# Swapping side chains in an antibody against Strongyloides ubiquitin-related modifier 1 homolog

How can an antibody grip a surface where acidic side chains sit right beside greasy ones? Covering hydrophobic groups is favorable, but burying a carboxylate without a polar partner is costly. This site on ubiquitin-related modifier 1 homolog from Strongyloides posed that problem to an antibody Fv. All complexes here were modeled, so structures and binding outcomes alike are predictions, not measurements.

Target: MEVELQFGGGVEMIFNNQKSIKINLDNNKKWTVKDILEWLLENLMKDCETPEIFIVNGNVRPGILVLINDCDWEILDGVNTVINNNDVITFISTLHGG

Starting antibody: VH: QVQLVQSGAEVKKPGSSVKVSCKASGGHINSFDISWVRQAPGQGLEWMGWIIAFSGQANYAQKFQGRVIITADESSNTAYMELNSLKSEDTAVYYCAKNAWFLDRRHGPIIISIIAIWGQGTMVTVSS VL: DIVLTQTPLSLPVSLGDQASISCRSSQSLLDDDGDLYKHWYLQKPGQSPKLLIYKASNRASGVPDRFSGSGSGTDFTLKISRVEAEDLGVYFCSQGSDGYLLTFGAGTKLELK

Co-folded model of the target and the binder:
């Protein structure tokens, strides 16, 4: 299963200023956004000394927008939103919602 | 899951002020943009303004500019709306609501708001 | 400022009827369709409004497929294929703009004959 992760508003700094990263996930498992955040901590962020600037207690840091195919996860199922093949997940750090 | 719980109903006299609270749960208030919307009895919905809780920046509908103050308090996880110089036509149910966003890439990279989650409402009655 | 005109303002129905509610905006924010900015809310008696349709045609979570939205530009329509008792209430269309402004229609009351 292929998913695109997009980062903005400074979050990309954790990922060497990469604004977009495509990842491959195990197709034999149902993936939620919560699972993606855990995967990030264990894989792309395993050597991050300050993961709390992005992920805190299985959720994003306050002030980070999460968009699934350009749509706020709050319209969907939040952290429990199911992620499908070719979905795009965007994480944007903002001081004000835009 | 995010929930918004508002303070109780209030009865006010003309010329006074009201301050309605909106306590968030299921998330940190600093992750929220909170709108305030009112509904007079038997009438439609009227957007009053909103706040970016993280920065404290508030924006008001022109009709309410100068009479409304919208604030947020991180320590109590609560947003507030204060309406001053109350008149009888301010009798309404007042809602706080969490904005949600989507990205419009087709017309340029612009961010568009909608309201996704509503508080239960607070009745404010203004009578002599 | 954008004005949203809903028609009809009152829609008496029998259960099982098809219902159609229109929303017209005074102007489009976009050259082609404006569907990204049009949304529908349902307010059942004694309740807060709830998101029903977003971006003209997308059903919110838990919304039955008897609800459908369509339209573009300045003209938008909400349809209910078979009205059930739980569908009664007031329907509001809304339009967002770039950034933070939100506008609501006056509402359409769906009620029993």
């Amino acid at each position: 299963m292929e998913v695109e992760l997009q980062f903005g508003g400074g979050v990309e700094m954790i990922f060497n200023n990469q604004k977009s990263i495509k990842i491959n996930l195990d197709n034999n498992k149902k993936w939620t956004v919560k699972d993606i955040l855990e995967w990030l901590l264990e894989n792309l962020m395993k050597d991050c000394e300050t993961p709390e600037i992005f992920i805190v207690n299985g959720n994003v840091r306050p002030g980070i927008l999460v968009l699934i195919n350009d749509c706020d996860w709050e319209i969907l199922d939040g952290v429990n939103t199911v992620i499908n093949n070719n979905d795009v997940i965007t994480f944007i750090s903002t001081l004000h919602g835009g | 899951q995010v929930q918004l719980v508002q303070s109780g109903a209030e009865v006010k006299k003309p010329g006074s002020s009201v301050k309605v609270s909106c306590k968030a749960s299921g998330g940190h208030i600093n992750s929220f943009d909170i709108s305030w919307v009112r509904q007079a009895p038997g009438q439609g919905l009227e957007w009053m303004g909103w706040i970016i809780a993280f920065s404290g920046q508030a924006n008001y509908a022109q009709k309410f500019q100068g009479r409304v103050i919208i604030t947020a308090d991180e320590s109590s996880n609560t947003a507030y709306m204060e309406l001053n110089s109350l008149k009888s036509e301010d009798t309404a149910v007042y809602y706080c609501a969490k904005n949600a966003w989507f990205l419009d890439r087709r017309h340029g990279p612009i961010i568009i708001s909608i309201i996704a989650i509503w508080g239960q409402g607070t009745m404010v009655t203004v009578s002599s | 400022d954008i004005v949203l005109t809903q028609t009809p303002l009152s829609l008496p129905v029998s259960l099982g009827d098809q219902a159609s509610i229109s929303c017209r905006s005074s102007q489009s924010l976009l050259d082609d369709d404006g569907d990204l900015y049009k949304h529908w809310y349902l307010q059942k008696p004694g309740q807060s409004p709830k998101l029903l349709i977003y971006k003209a045609s997308n059903r919110a979570s838990g919304v039955p497929d008897r609800f459908s939205g369509s339209g573009s530009g300045t003209d938008f329509t909400l349809k209910i294929s078979r009205v059930e008792a739980e569908d009664l209430g007031v329907y509001f269309c809304s339009q967002g703009s770039d950034g933070y402004l939100l506008t609501f229609g006056a509402g359409t009351k769906l009620e029993l004959k």

Antibody residues are labeled heavy or light and numbered sequentially along each chain. Initially, heavy CDR-H3 lay along target D70, C71 and D72 and reached E74 and I75 in a helix. Each mutant was built on and compared with the reference, the best design up to that point.

## Heavy S31D + heavy I52T + heavy R105Y

Heavy S31 grazed target R61, P62 and G63, and heavy I52 rested on target H96. Heavy R105 hydrogen-bonded to target Q6 and formed a salt bridge with D70.

Carrying these swaps, the binder was predicted to interact far more weakly than the reference. No reliable pose emerged, leaving the new contacts and the responsible swap unknown.

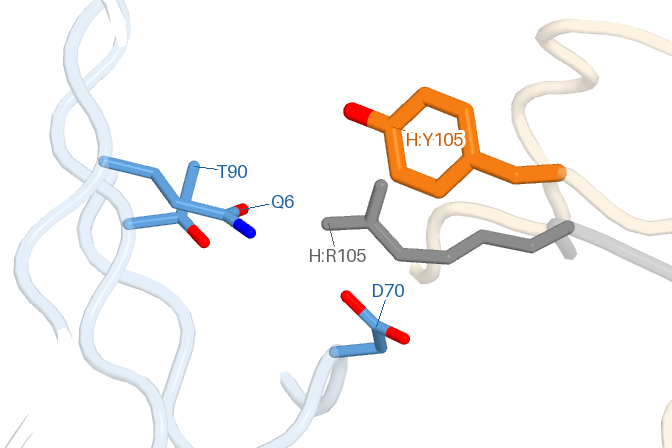
Heavy R105Y near target Q6, D70 and T90, with the old side chain gray, the new one orange and target residues blue. In every panel, a dashed line is a polar contact in that particular model; the text follows the consensus of the predictions, so the two can differ.

## Heavy F102S + heavy R105Y

Heavy F102 lay against target C71, while heavy R105 engaged target Q6 and D70.

The prediction: a much worse binder, again without a trustworthy pose. Tyrosine cannot form arginine's salt bridge, and serine offers little hydrophobic surface, but their effects could not be separated.

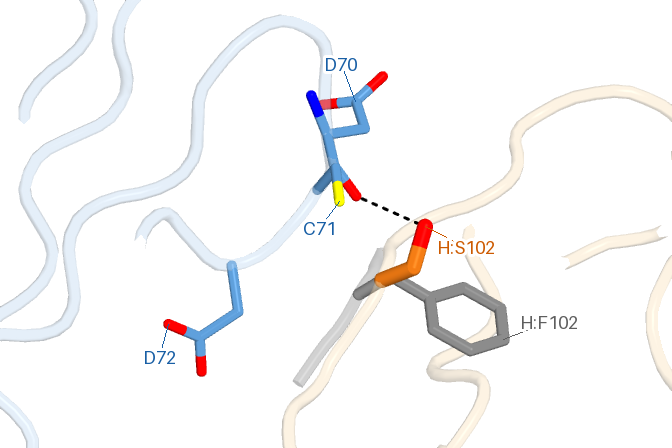
Heavy F102S beside target D70, C71 and D72.

## Heavy N30L + heavy P109R + heavy A116V

Heavy N30 touched target P62, heavy P109 had no stable contact, and heavy A116 just reached target E74 and I75.

With these swaps applied, predicted binding was enhanced, and the mutant became the reference. Heavy V116 packed against target E74 and I75, while heavy L30 and R109 made no lasting contact. The pose shifted, and light S61 gained a hydrogen bond to target D77. Valine's extra methyl groups may have filled space beside the helix, though no swap was tested alone.

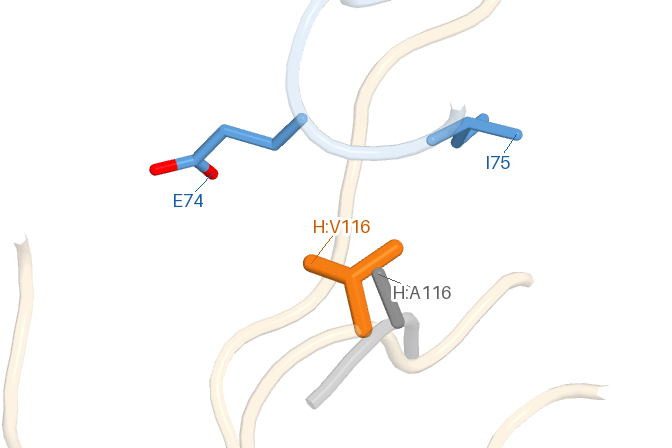
Heavy A116V against target E74 and I75.

## Heavy L30N + heavy S31N + heavy A100E

Heavy L30 had no regular partner, heavy S31 now hydrogen-bonded to target T94, and heavy A100 nestled against target D72 and I75.

The combination greatly reduced predicted affinity, and no dependable pose was found. Glutamate beside target D72 could bring both crowding and charge repulsion, although disturbing heavy S31 might also have mattered.

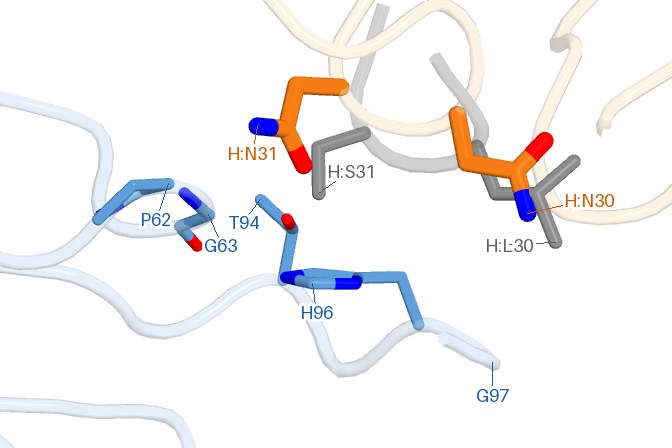
Heavy S31N + heavy L30N near target P62, G63, T94, H96 and G97.

## Heavy R105S + light Y54F

Heavy R105 bonded with target Q6 and D70, and the framework residue light Y54 covered target C71 and I75.

This mutant was predicted to bind about the same, so the reference stayed. Heavy S105 only brushed target D70, while light F54 kept tyrosine's contacts and added target L76. Either the salt bridge was worth little, as exposed ones often are, or the extra packing offset its loss.

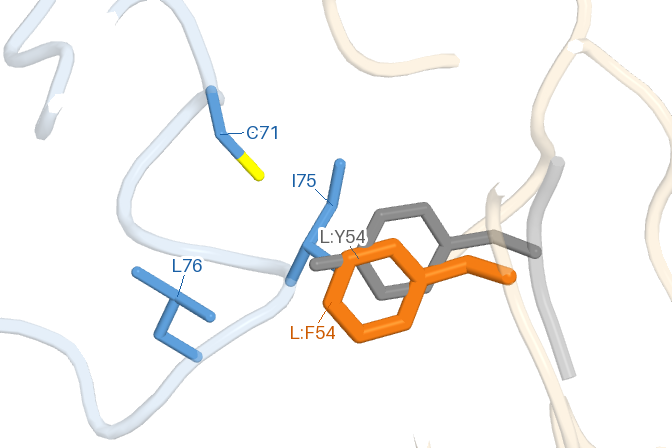
Light Y54F beside target C71, I75 and L76.

## Heavy F102L + heavy R105V + heavy I117V

Heavy F102 contacted target C71, heavy R105 paired with target Q6 and D70, and heavy I117 skimmed target E74.

Introduced together, these swaps impaired predicted binding. Heavy L102 still met target C71, but heavy V105 hardly reached D70 and heavy V117 lost touch. Several modest losses may have accumulated, with no new packing to compensate.

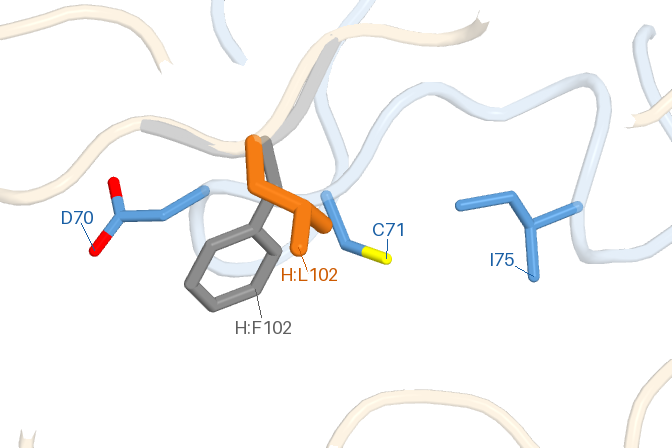
Heavy F102L near target D70, C71 and I75.

## Heavy A100G + heavy I117T + light Y54R

Heavy A100 sat against target D72 and I75, heavy I117 grazed E74, and light Y54 lay over C71 and I75.

The mutant's modeled interaction was weaker than that of the reference. Heavy G100 scarcely touched its partners and heavy T117 had none, although light R54 kept its contacts and heavy W101 added packing on target D72. Losing alanine's methyl group and putting charge against a hydrophobic patch were both plausible costs.

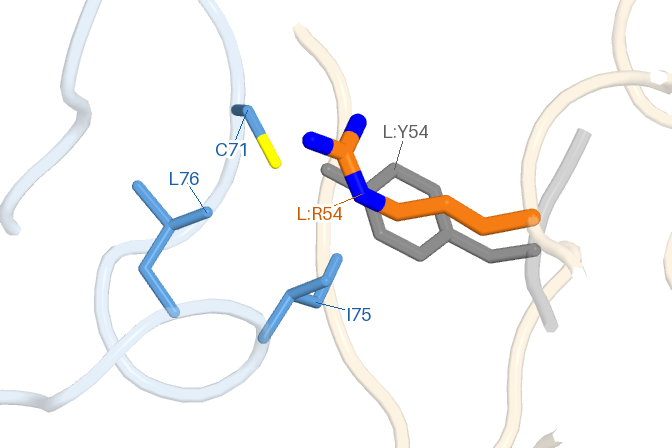
Light Y54R beside target C71, I75 and L76.

## Heavy S31Y + heavy A100Y + heavy F102K

Heavy S31 hydrogen-bonded to target T94, heavy A100 fitted against D72 and I75, and heavy F102 leaned on C71.

The computed result: a far worse binder, with no credible pose. Tyrosine may have been too bulky for either small residue's place, and lysine put charge where a nonpolar ring had been.

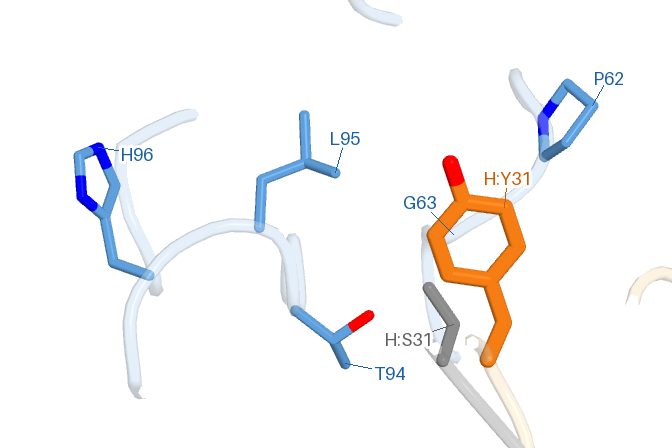
Heavy S31Y near target P62, G63, T94, L95 and H96.

## Heavy F102A + heavy L103I

Heavy F102 touched target C71. Heavy L103 packed against target L67 and D70 and made a backbone-to-backbone hydrogen bond with D70.

With both swaps applied, predicted binding was maintained, and the reference was kept. Heavy A102 and I103 preserved all these contacts. The aromatic ring was apparently dispensable here, perhaps because backbone pairing did much of the work.

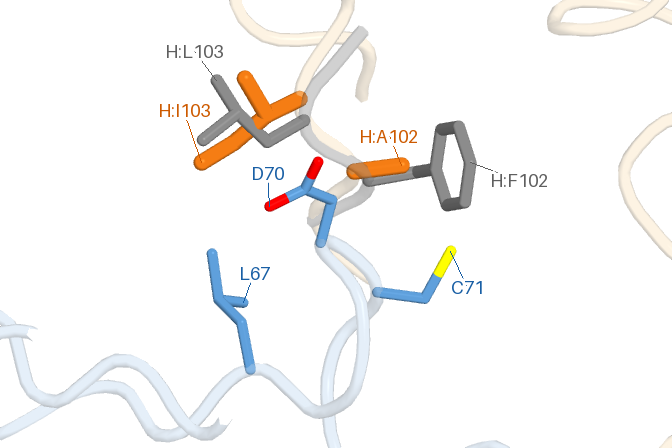
Heavy L103I + heavy F102A along target L67, D70 and C71.

## Heavy I110P + light Y100D

Neither heavy I110 nor light Y100 touched the target consistently.

The pair enhanced predicted affinity and was carried forward. Heavy P110 settled against target L65, while light D100 remained out of contact. Proline may have stiffened CDR-H3 while covering a hydrophobic strand residue, but an indirect contribution from the light swap remained possible.

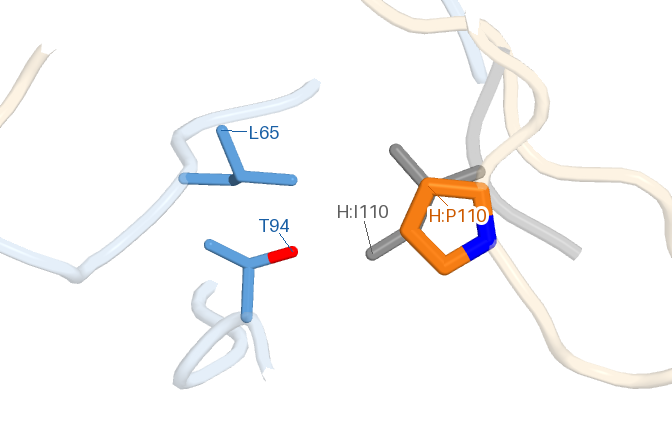
Heavy I110P near target L65 and T94, with the old binder laid onto the new pose.

## Heavy I114A + light D35S + light A60Y

Heavy I114 rested on target I75, whereas light D35 and light A60 had no stable contacts.

This mutant was predicted to bind better and became the reference. Heavy A114 released target I75, light Y60 moved against it, and light S35 stayed clear. Heavy W101 gained packing on target D72 and heavy P110 on I92, while light S61 lost its bond to D77. Tyrosine's broad ring may have covered target I75 more effectively, and removing an aspartate could have suited this acidic site.

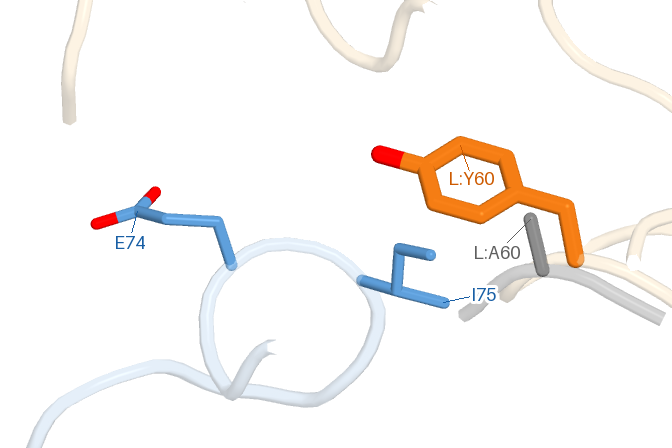
Light A60Y beside target E74 and I75.

## Heavy D33E + heavy F102M + heavy L103F

Heavy D33 had no steady partner. Heavy F102 now contacted target C71 and I75, and heavy L103 lay against D70, backbone bond intact.

Together, the swaps severely impaired predicted binding. Heavy E33 stayed out of contact, and heavy M102 held only target C71. Heavy F103 kept the bond and added target L67 and I92, and heavy L30 reached P62. However, heavy P110 lost target I92 and heavy V116 lost E74, suggesting that the new ring displaced its neighbors.

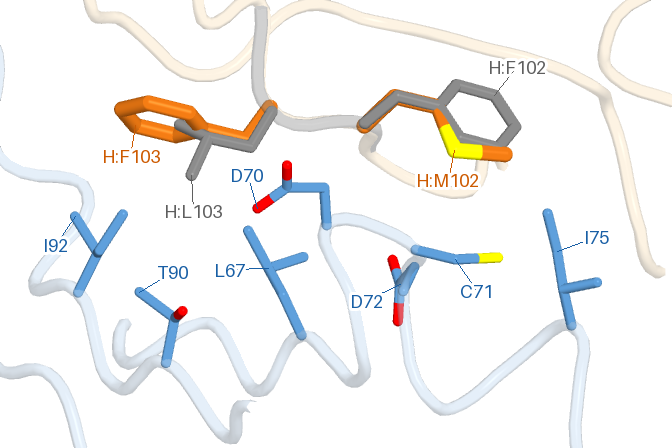
Heavy L103F + heavy F102M among target L67, D70, C71, D72, I75, T90 and I92.

## Heavy F102T + heavy L103F + heavy I117V

Heavy F102 covered target C71 and I75, heavy L103 paired with D70's backbone, and heavy I117 brushed E74.

Carrying these swaps, the binder formed a much weaker predicted interaction than the reference. Heavy T102 traded its packing for a hydrogen bond to target D70's backbone, and heavy V117 lost contact. Heavy F103 touched target L67, D70 and I92 but lacked the backbone bond. Heavy R105 lost target Q6, and heavy P110 and V116 again lost I92 and E74. That repetition strengthened the suspicion that phenylalanine crowded the loop.

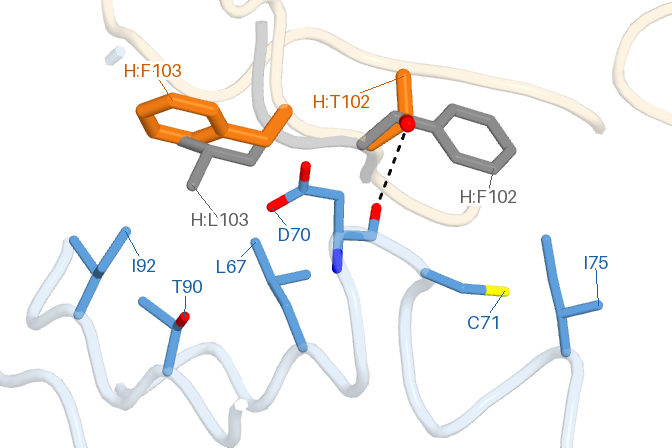
Heavy L103F + heavy F102T near target L67, D70, C71, I75, T90 and I92.

## Heavy H28S + heavy F102M + light G34I

Heavy H28 lightly touched target P62, heavy F102 lay on C71 and I75, and light G34 had no regular contact.

The prediction: essentially no change in binding, so the reference stood. Heavy M102 retained only target C71, and neither heavy S28 nor light I34 engaged the target. Methionine's acceptance here pointed to heavy L103F or D33E as the likelier cause of the earlier drop.

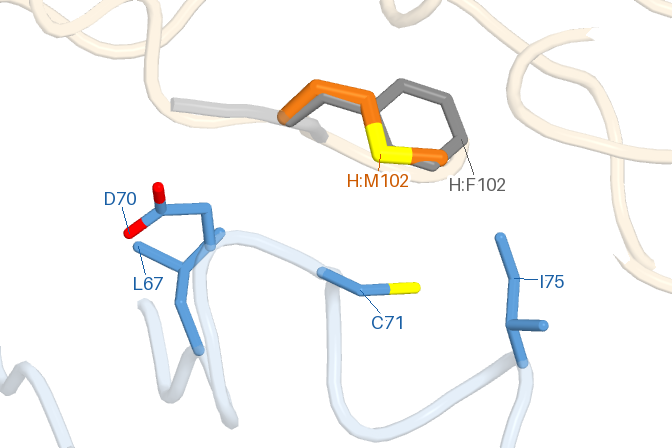
Heavy F102M near target L67, D70, C71 and I75.

## Heavy I52Q + heavy F102K

Heavy I52 now just reached target T94, and heavy F102 packed against C71 and I75.

With these swaps, predicted binding was sharply reduced. Heavy Q52 hydrogen-bonded to target T94, heavy K98 formed a salt bridge with E74, and heavy L103 reached I92. Yet heavy K102 merely grazed target D70, heavy W101 lost packing and backbone pairing with D72, and heavy L103 lost its backbone bond to D70. The new contacts apparently could not replace that pairing, which lysine may have disrupted.

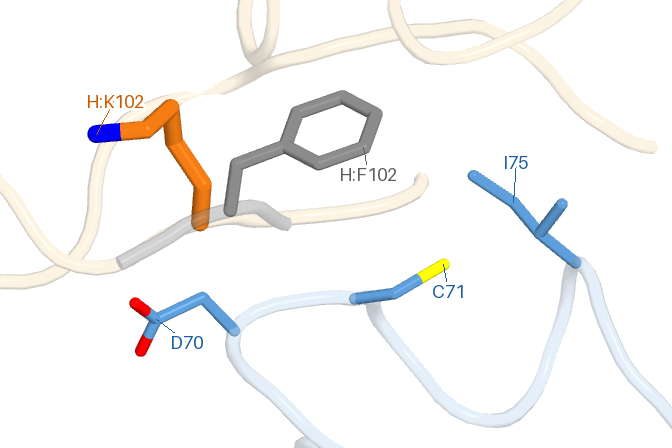
Heavy F102K near target D70, C71 and I75.

## Heavy A53P + light G34I + light G99D

Heavy A53, light G34 and light G99 all lacked stable target contacts.

These swaps enhanced predicted affinity and entered the reference. None of the new residues engaged the target, although light L51 regained packing on target I75. The contacts explained little here; altered loop shape or stiffness was one possibility.

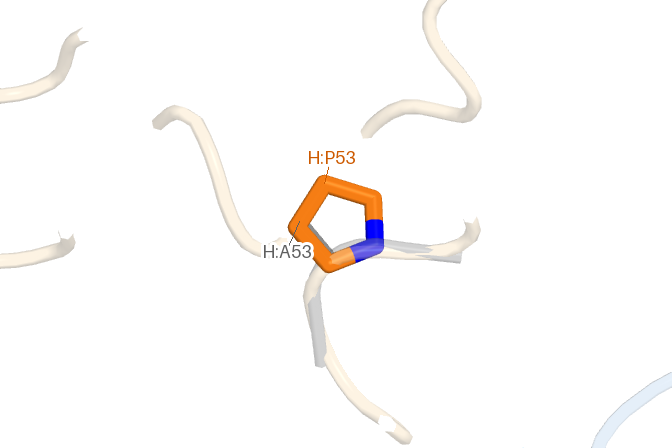
Heavy A53P, with no target residue close enough to draw.

## Heavy R105K + heavy V116M + light Y54M

Heavy R105 bonded with target Q6 and D70, heavy V116 packed against E74 and I75, and light Y54 covered C71 and I75.

This mutant was predicted to bind far worse. Heavy K105 kept the salt bridge but lost target Q6, heavy M116 extended to D72, and light M54 held only I75. Heavy L30 gained a backbone bond with target G63 and light K55 reached C71, but heavy A100 lost D72 and light L51 lost I75. Since serine had been tolerated at heavy 105, the flexible methionines seemed likelier to have upset the fit.

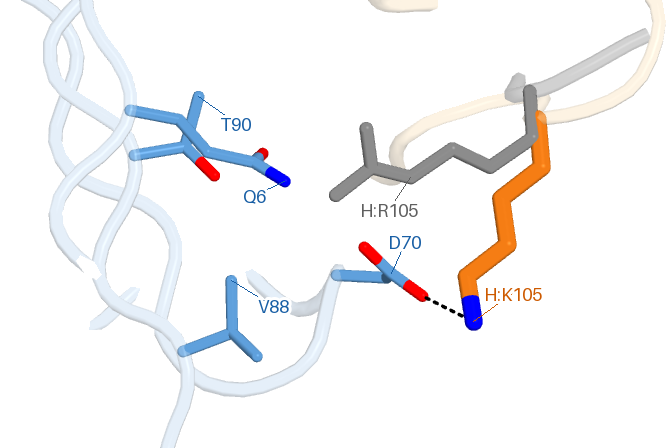
Heavy R105K near target Q6, D70, V88 and T90.

## The resulting design

The best design carried heavy N30L + A53P + P109R + I110P + I114A + A116V and light G34I + D35S + A60Y + G99D + Y100D. It had a confidently modeled interface and was predicted to bind far better than the starting antibody.

Final antibody: VH: QVQLVQSGAEVKKPGSSVKVSCKASGGHILSFDISWVRQAPGQGLEWMGWIIPFSGQANYAQKFQGRVIITADESSNTAYMELNSLKSEDTAVYYCAKNAWFLDRRHGRPIISAIVIWGQGTMVTVSS VL: DIVLTQTPLSLPVSLGDQASISCRSSQSLLDDDISLYKHWYLQKPGQSPKLLIYKASNRYSGVPDRFSGSGSGTDFTLKISRVEAEDLGVYFCSQGSDDDLLTFGAGTKLELK

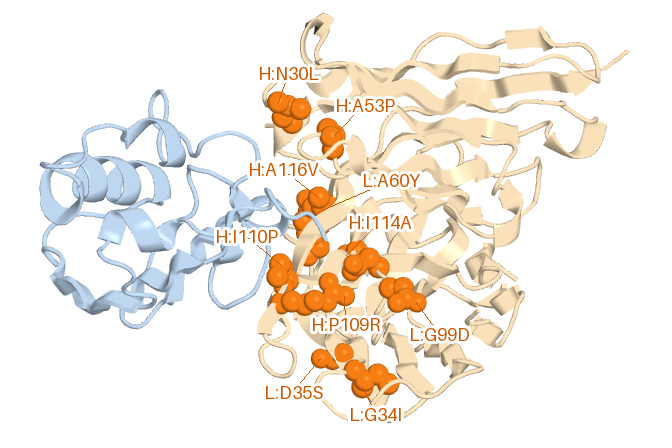
The final complex, with the target pale blue, the binder pale orange and side chains that differ from the start as orange spheres.

## What this target wants from a binder

The predictions favored preserving the backbone pairing of heavy W101 and L103 with target D72 and D70. Around it, they favored alanine at heavy 100, a nonpolar residue at heavy 102 (phenylalanine, alanine or methionine), and leucine or isoleucine at heavy 103. Arginine at heavy 105 complemented target Q6 and D70, though serine was tolerated alongside light Y54F.

The favored designs also surrounded target I75 with hydrophobic surface from heavy V116, light L51, light Y60 and an aromatic ring at light 54. Heavy P110 covered target L65 and I92, while heavy F54 met P62, G63 and L95.

The predictions disfavored mutants with bulk or charge at heavy 100, polar or charged residues at heavy 102, phenylalanine at heavy 103, or no ring at light 54. Mutants altering heavy S31, I52 or I117 also fared poorly. Because swaps always came in groups, these preferences remain inferences, but extra contacts repeatedly failed to help when the existing fit of CDR-H3 was disturbed.